# Designing a minibinder against a lasso peptide biosynthesis B2 protein

The binder covers a largely hydrophobic surface of the lasso peptide biosynthesis B2 protein from Alphaproteobacteria, formed by helices, strands and loops and dotted with arginines.

Target sequence: MRKLRKIYWAFRRFWLLPVERKLMYAEAFVRLSSAWLLIRLVPFSAWRGLMGQPGPLPQSNAARDQDKAIASEIASLHFVVHRVFGTRFTCLMLALSARGMLKVRGIPSELVLGVKRKPDNSQTDKLGAHAWVRSGPIEIIGQEGSEDFTPVAVFGAY

Starting binder: SEEIAIVKLLADLIDEIEDSPEAFDAFMVLVSGAINLLNKEGVDLLDDIVDEIQKVEDDDDDDDNKKKKKKALKKAKKDLKKYAKKLRKAQQ

The two are predicted to dock like this:
């Protein structure tokens, strides 16, 4: 019952949103659907460049105040989508969607990939992987719990 | 070294892909990260492995497709382990 009630309330609040926010949700769903197709059906060599440039952004790329507001809206939007749809969208799909929305708006971001191995004497079931996105100090998606993961790659874009 | 470690982790994930869609997503995250660490030979190997796994991941669950998936995953694991040994020799 709690999960159905959460979905119901999210739907009702969506109908009350300004048109600008509705368009941002539509963009996010297009990007999430595209990410699913790329990961599953397109040769990896053809889309892996969408991750961005290898390595962290230069430290001098600070977000402006206007960019911070837009980045926070993108973060809030993806938090809602993740909460409503649960595991339907993977962390990599959410990261690619959020990254794409930031990039077309000229907002610098870093996409981070990390792994962890949980110690419990088993050999195979403990490997986890996670993707998260940040824009300077702003946590866009996936940052909660990311401290348990060891970063293995960072991709910058602006 | 980080290269050997990440290649071994990829090989470990191969065993889980047959039974778990979550393992495929984890594999894709790790492969995407590995392209920062590996040279051109390693990246080309990963491109080939991902392409072969993609071909079998969305197939129907009949007996012929299960055999093709198991064969592709076994080959991918063998290729990753062979590459890890190659990296280890090169670092001596």

The binder's second helix lies across target residues including Phe44, Leu92, Leu113 and Phe155. Its first helix meets the target's Arg117 and Leu127, and its third reaches the region around Phe44 and Arg48. All structures and outcomes here are computed predictions, not laboratory measurements. Each round alters the working design, meaning the best one so far.

## Round 1: V29H

V29H is predicted to make the binder less potent at binding the target. Binder Val29 nestles against the target's Leu92, Leu113 and Ala129, and the variant cannot be placed reliably. Histidine is probably too large and polar for this hydrophobic spot, and valine stays.

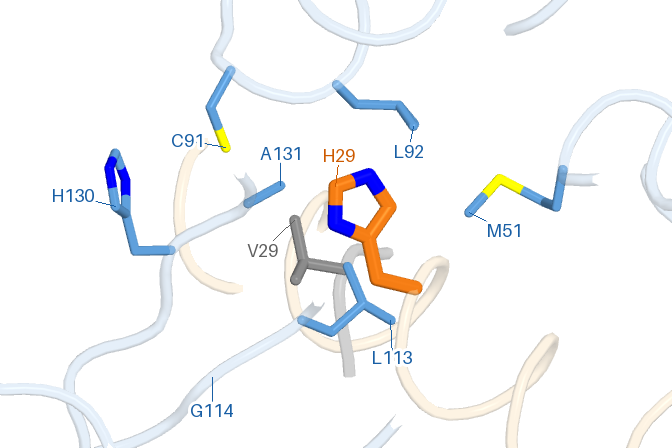
V29H, with the old side chain gray, the new one orange, and target residues including Leu92 and Leu113 blue. Only one of the repeated predictions is pictured each time, with dashes for its possible hydrogen bonds; some don't hold up in repeat predictions, and the text doesn't count them.

## Round 2: D25E and V31Y

Against the working design, D25E with V31Y is predicted to give a poorer binder. Binder Asp25 forms a salt bridge with target Arg40, while Val31 touches target Phe44. Either larger replacement might disturb that fit, but the variant's position is uncertain. Neither is kept.

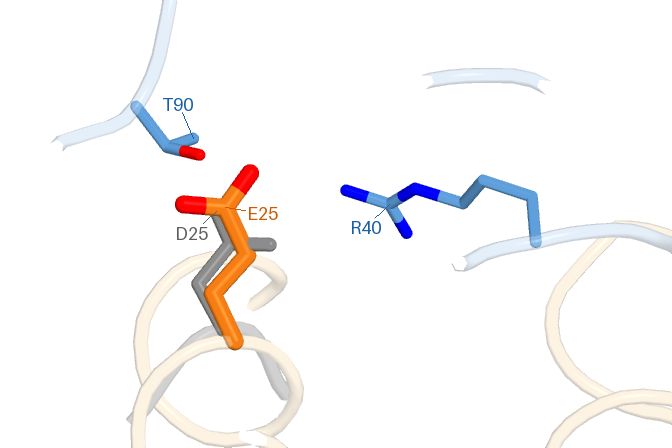
D25E, overlaid on the earlier pose, beside target Arg40 and Thr90.

## Round 3: F24H

One would expect the F24H variant to bind more weakly than the working design. Binder Phe24 rests against target Arg40, which a smaller, more polar ring may cover less well. No dependable pose emerges, and phenylalanine stays.

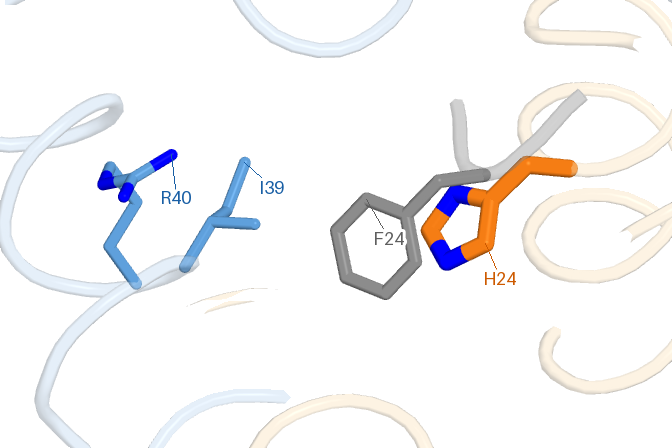
F24H beside target Ile39 and Arg40.

## Round 4: N36F

With N36F, the binder is expected to bind less tightly. Binder Asn36 touches the target's Pro54, Ala153 and Phe155 and hydrogen-bonds to its Val154 backbone. Phenylalanine cannot make that bond, which may explain the variant's uncertain placement. Asparagine stays.

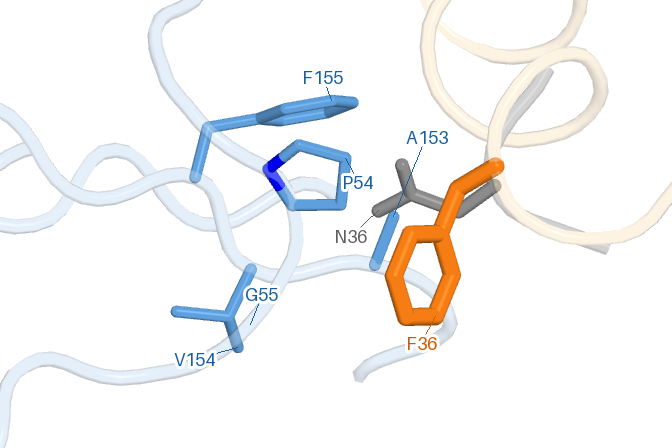
N36F among target Pro54, Ala153, Val154 and Phe155.

## Round 5: L37M and D47G

The L37M, D47G variant is modelled as engaging the target less strongly and is dropped. Binder Leu37 only grazes target Val152, whereas Asp47 pairs with target Arg48. Glycine removes that charge and may loosen the helix, though a double change without a reliable pose leaves the cause open.

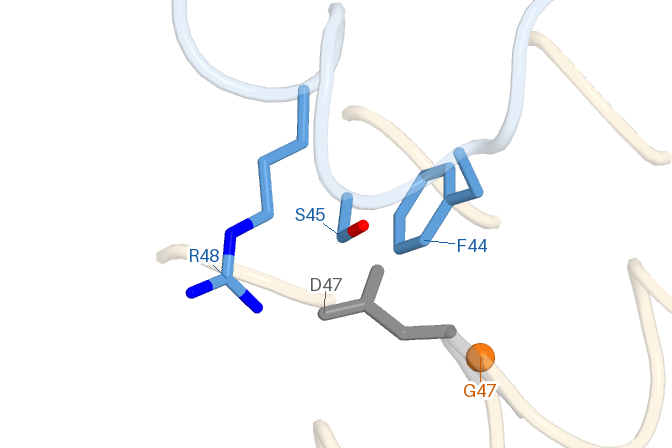
D47G beside target Phe44, Ser45 and Arg48.

## Round 6: V50L

V50L lowers the binder's predicted binding potency. Binder Val50 sits against target Phe44, where the longer leucine may crowd the ring, although no trustworthy pose confirms this. The substitution is discarded.

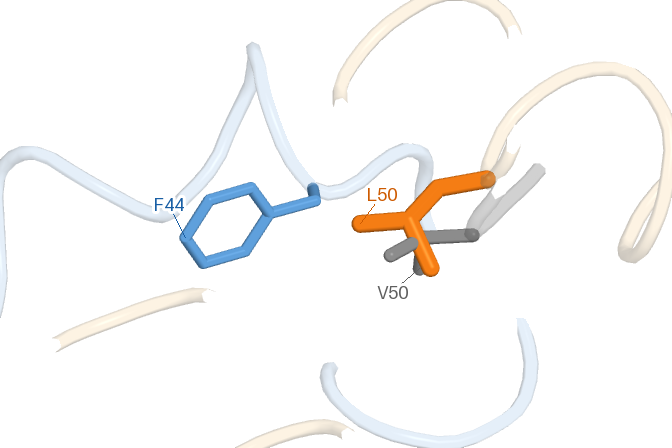
V50L beside target Phe44.

## Round 7: D12E

D12E is predicted to yield a better binder than the working design. Both acids at binder position 12 form a salt bridge with target Arg117. Glutamate's extra methylene may let the charges meet more comfortably, and it is carried forward.

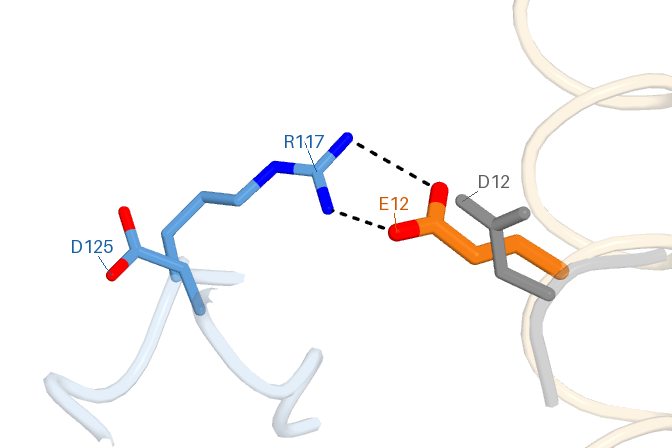
D12E beside target Arg117 and Asp125.

## Round 8: L9I and F24Y

One would expect the L9I, F24Y variant to bind far more weakly. Binder Leu9 contacts target Leu127, and Phe24 contacts target Arg40. Altered branching or an added hydroxyl could spoil these fits, but the variant has no clear placement to show which. Both are dropped.

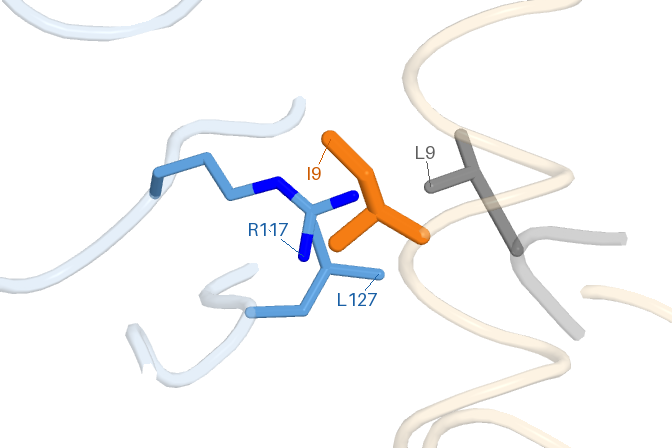
L9I, overlaid on the earlier pose, near target Arg117 and Leu127.

## Round 9: L30M

With L30M, binding is expected to be much less tight. Binder Leu30 lies against target Val115, and the variant finds no convincing pose. Flexible, unbranched methionine may match this strand surface poorly despite being hydrophobic. Leucine stays.

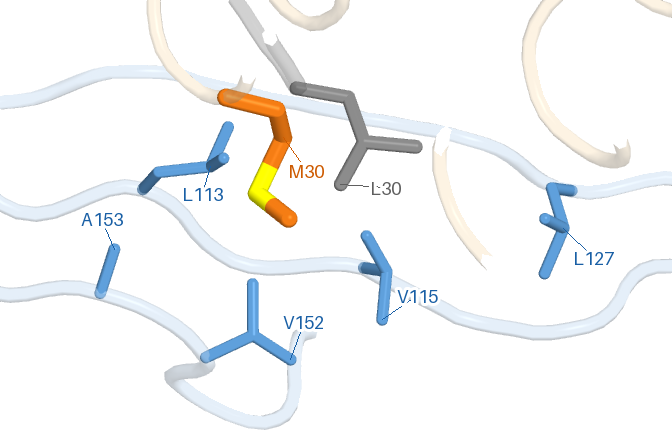
L30M among target Leu113, Val115, Leu127 and Val152.

## Round 10: E16A and V50A

The E16A, V50A variant is predicted to engage the target about as strongly as the working design, and is not adopted. Binder position 16 still skims target Lys126 and Leu127, and Ala50 still meets target Phe44.

The pose shifts, bringing binder Leu9, Asp19 and Asp25 to the target's Val152, Lys126 and Leu92 backbone, respectively. Contacts with target Arg40 and Thr90 are lost, perhaps cancelling the gains.

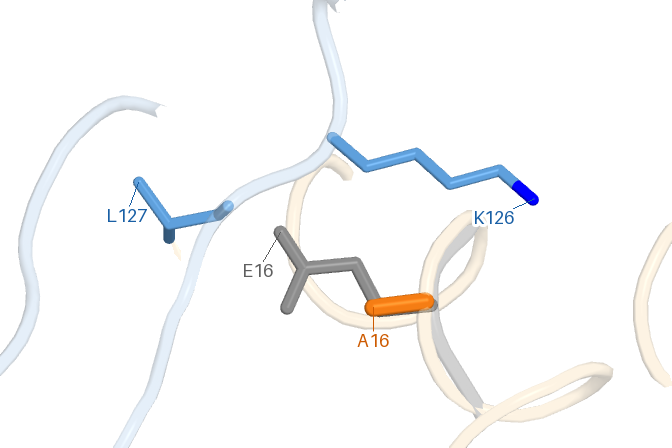
E16A near target Lys126 and Leu127, with the old binder overlaid on the new pose.

## Round 11: F24V and L30K

Together, F24V and L30K are predicted to render the binder far less potent. Valine removes the ring facing target Arg40, and lysine brings a charge to hydrophobic target Val115. Either could explain the lack of a credible pose, and neither is kept.

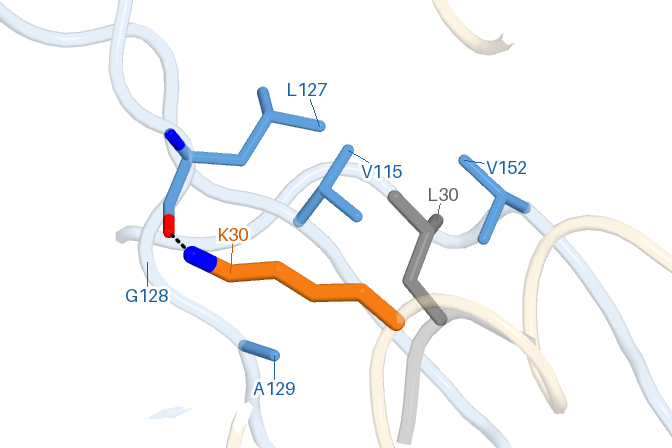
L30K among target Val115, Leu127, Ala129 and Val152.

## Round 12: E12M

E12M is predicted to leave a much poorer binder than the working design. Methionine cannot replace binder Glu12 in the salt bridge to target Arg117, and the variant's placement becomes unreliable. The charge appears important, and glutamate stays.

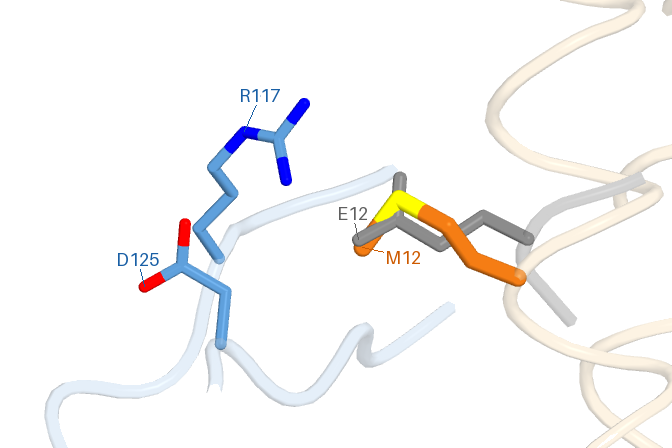
E12M beside target Arg117 and Asp125.

## Round 13: V50A

One would expect V50A alone to tighten binding, and it joins the working design. Binder Ala50 keeps valine's contact with target Phe44. Elsewhere, binder Leu9 gains target Val115 and Val152, and Glu22 hydrogen-bonds to target His130, while contacts with target Arg40 and Thr90 are lost.

Since leucine fares worse here, a small residue may let the helices settle more closely. The result also suggests that E16A offsets this benefit in round 10.

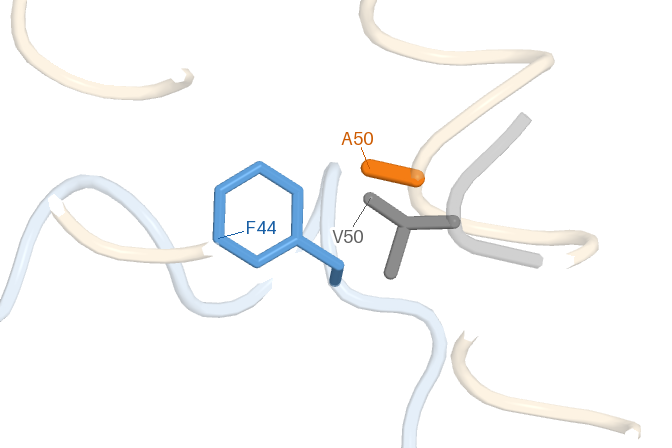
V50A beside target Phe44.

## Round 14: E12Q

With E12Q, the binder is expected to hold less tightly. Binder Gln12 loses the salt bridge to target Arg117 and merely brushes target Leu127. Glutamine is about glutamate's size, so charge again seems responsible. Glutamate is retained.

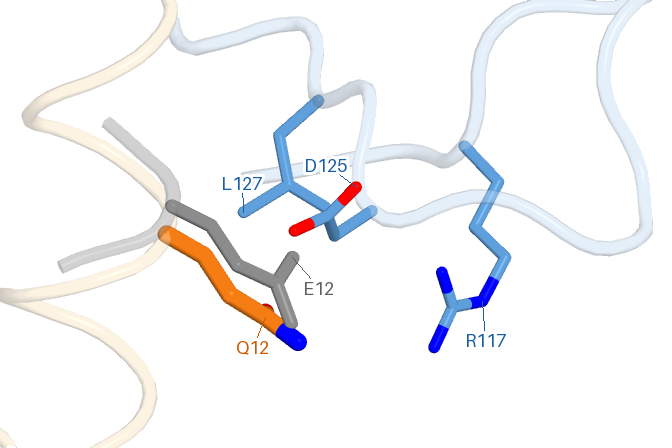
E12Q near target Arg117, Asp125 and Leu127.

## Round 15: L9D and E12P

The L9D, E12P variant is computed to engage the target far less strongly, with no settled pose. Aspartate puts a charge where binder Leu9 meets the target's Val115, Leu127 and Val152. Proline removes the bridge to target Arg117 and may distort the helix. Either could be responsible, and both are dropped.

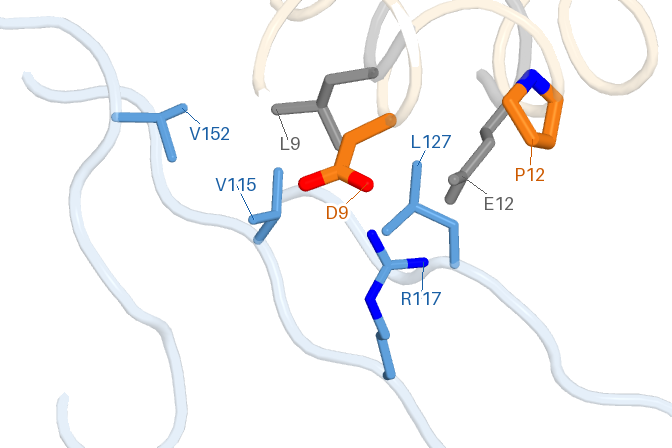
L9D and E12P, overlaid on the earlier pose, near target Val115, Arg117, Leu127 and Val152.

## Round 16: G33Y and I35R

G33Y with I35R raises the predicted binding potency, and both are carried forward. Binder Gly33 scarcely reaches target Phe155, whereas Tyr33 spreads over the target's Pro54, Ala153, Val154 and Phe155. Binder Arg35 keeps isoleucine's contact with target Arg48 but brings like charges together.

Binder Glu22 also moves from target His130 to Thr90 and Cys91, and binder Asp25 loses hydrogen bonds to the target backbone. The new aromatic packing plausibly outweighs the repulsion, but neither substitution is tested alone.

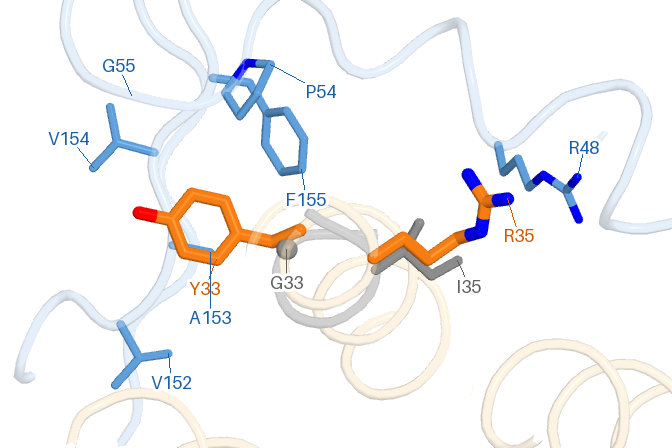
G33Y and I35R near target Arg48, Pro54, Ala153, Val154 and Phe155.

## Round 17: E16Q

Against the working design, E16Q is predicted to leave binding about unchanged. Binder Glu16 touches target Leu127 and hydrogen-bonds to its backbone, while Gln16 bonds to the backbone of target Asp125. Binder Val29 also loses contact with target Met51. The exchange seems roughly even, and glutamate stays.

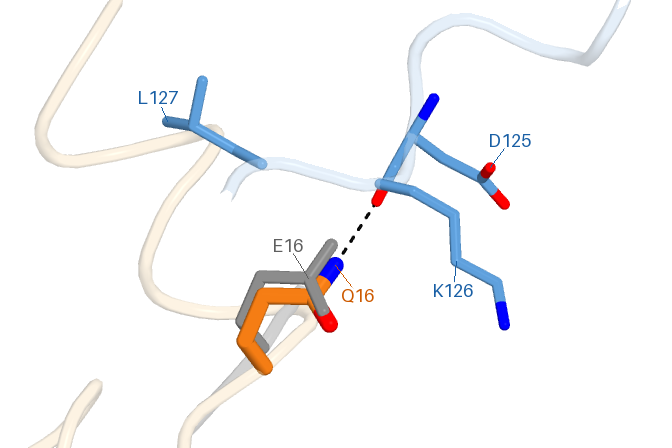
E16Q beside target Asp125, Lys126 and Leu127.

## Round 18: Y33M and Q54E

One would expect the Y33M, Q54E variant to bind far more weakly. Methionine lacks the ring that binder Tyr33 lays against target Pro54 and Phe155. Glutamate lacks the amide donor of binder Gln54, which hydrogen-bonds to the target backbone at Val42 and Phe44. The pose is uncertain, either loss could matter, and neither substitution is kept.

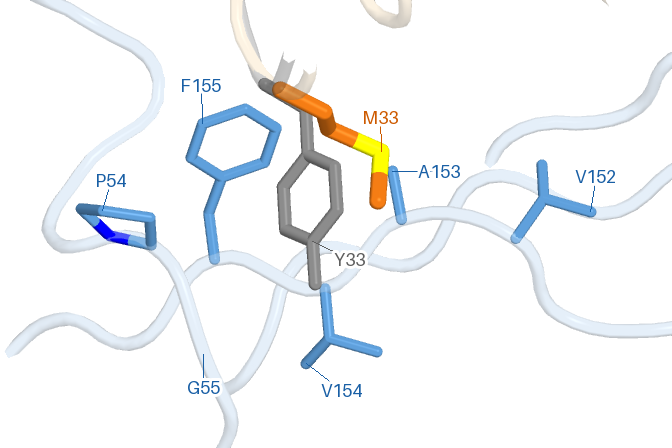
Y33M, overlaid on the earlier pose, near target Pro54, Ala153, Val154 and Phe155.

## The design with D12E, G33Y, I35R and V50A

The best design overall comes from round 16. Its interface is modelled with confidence, and it is predicted to bind far better than the start.

Final binder: SEEIAIVKLLAELIDEIEDSPEAFDAFMVLVSYARNLLNKEGVDLLDDIADEIQKVEDDDDDDDNKKKKKKALKKAKKDLKKYAKKLRKAQQ

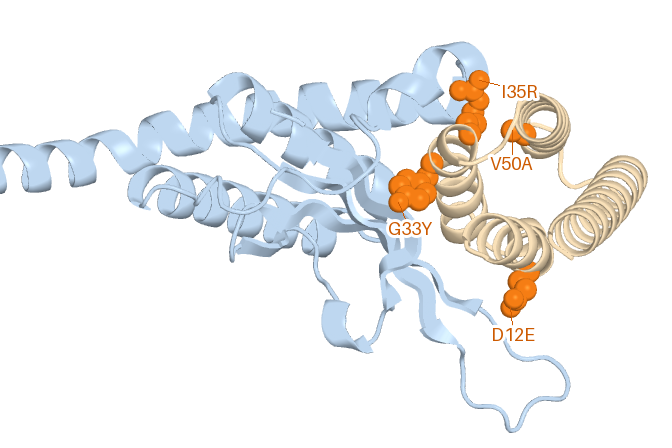
The final complex, with the target pale blue, the binder pale orange, and side chains that differ from the start as orange spheres.

## What this target wants

On the binder's first helix, the predictions favor an acid at position 12, preferably glutamate, facing target Arg117, with Leu9 and Leu13 covering target Leu127. Position 16 accepts glutamate or glutamine.

On the second helix, they favor branched hydrophobic residues, Val29 and Leu30, against the target's strands, along with retaining Phe24 and Asn36. Tyrosine at 33, introduced with Arg35, appears to suit the patch around target Pro54 and Phe155. Binder Asp25 pairs with target Arg40 in the final model, though that bridge comes and goes.

On the third helix, they favor a small alanine at 50 against target Phe44. Binder Asp47, facing target Arg48, and Gln54, bonding to the target backbone, also seem worth keeping, although each is changed only alongside another residue.

The predictions argue against neutralizing position 12, enlarging position 50, or putting polar or charged side chains on the hydrophobic strand surface. Even a mild swap there, such as methionine for binder Leu30, can sharply weaken predicted binding.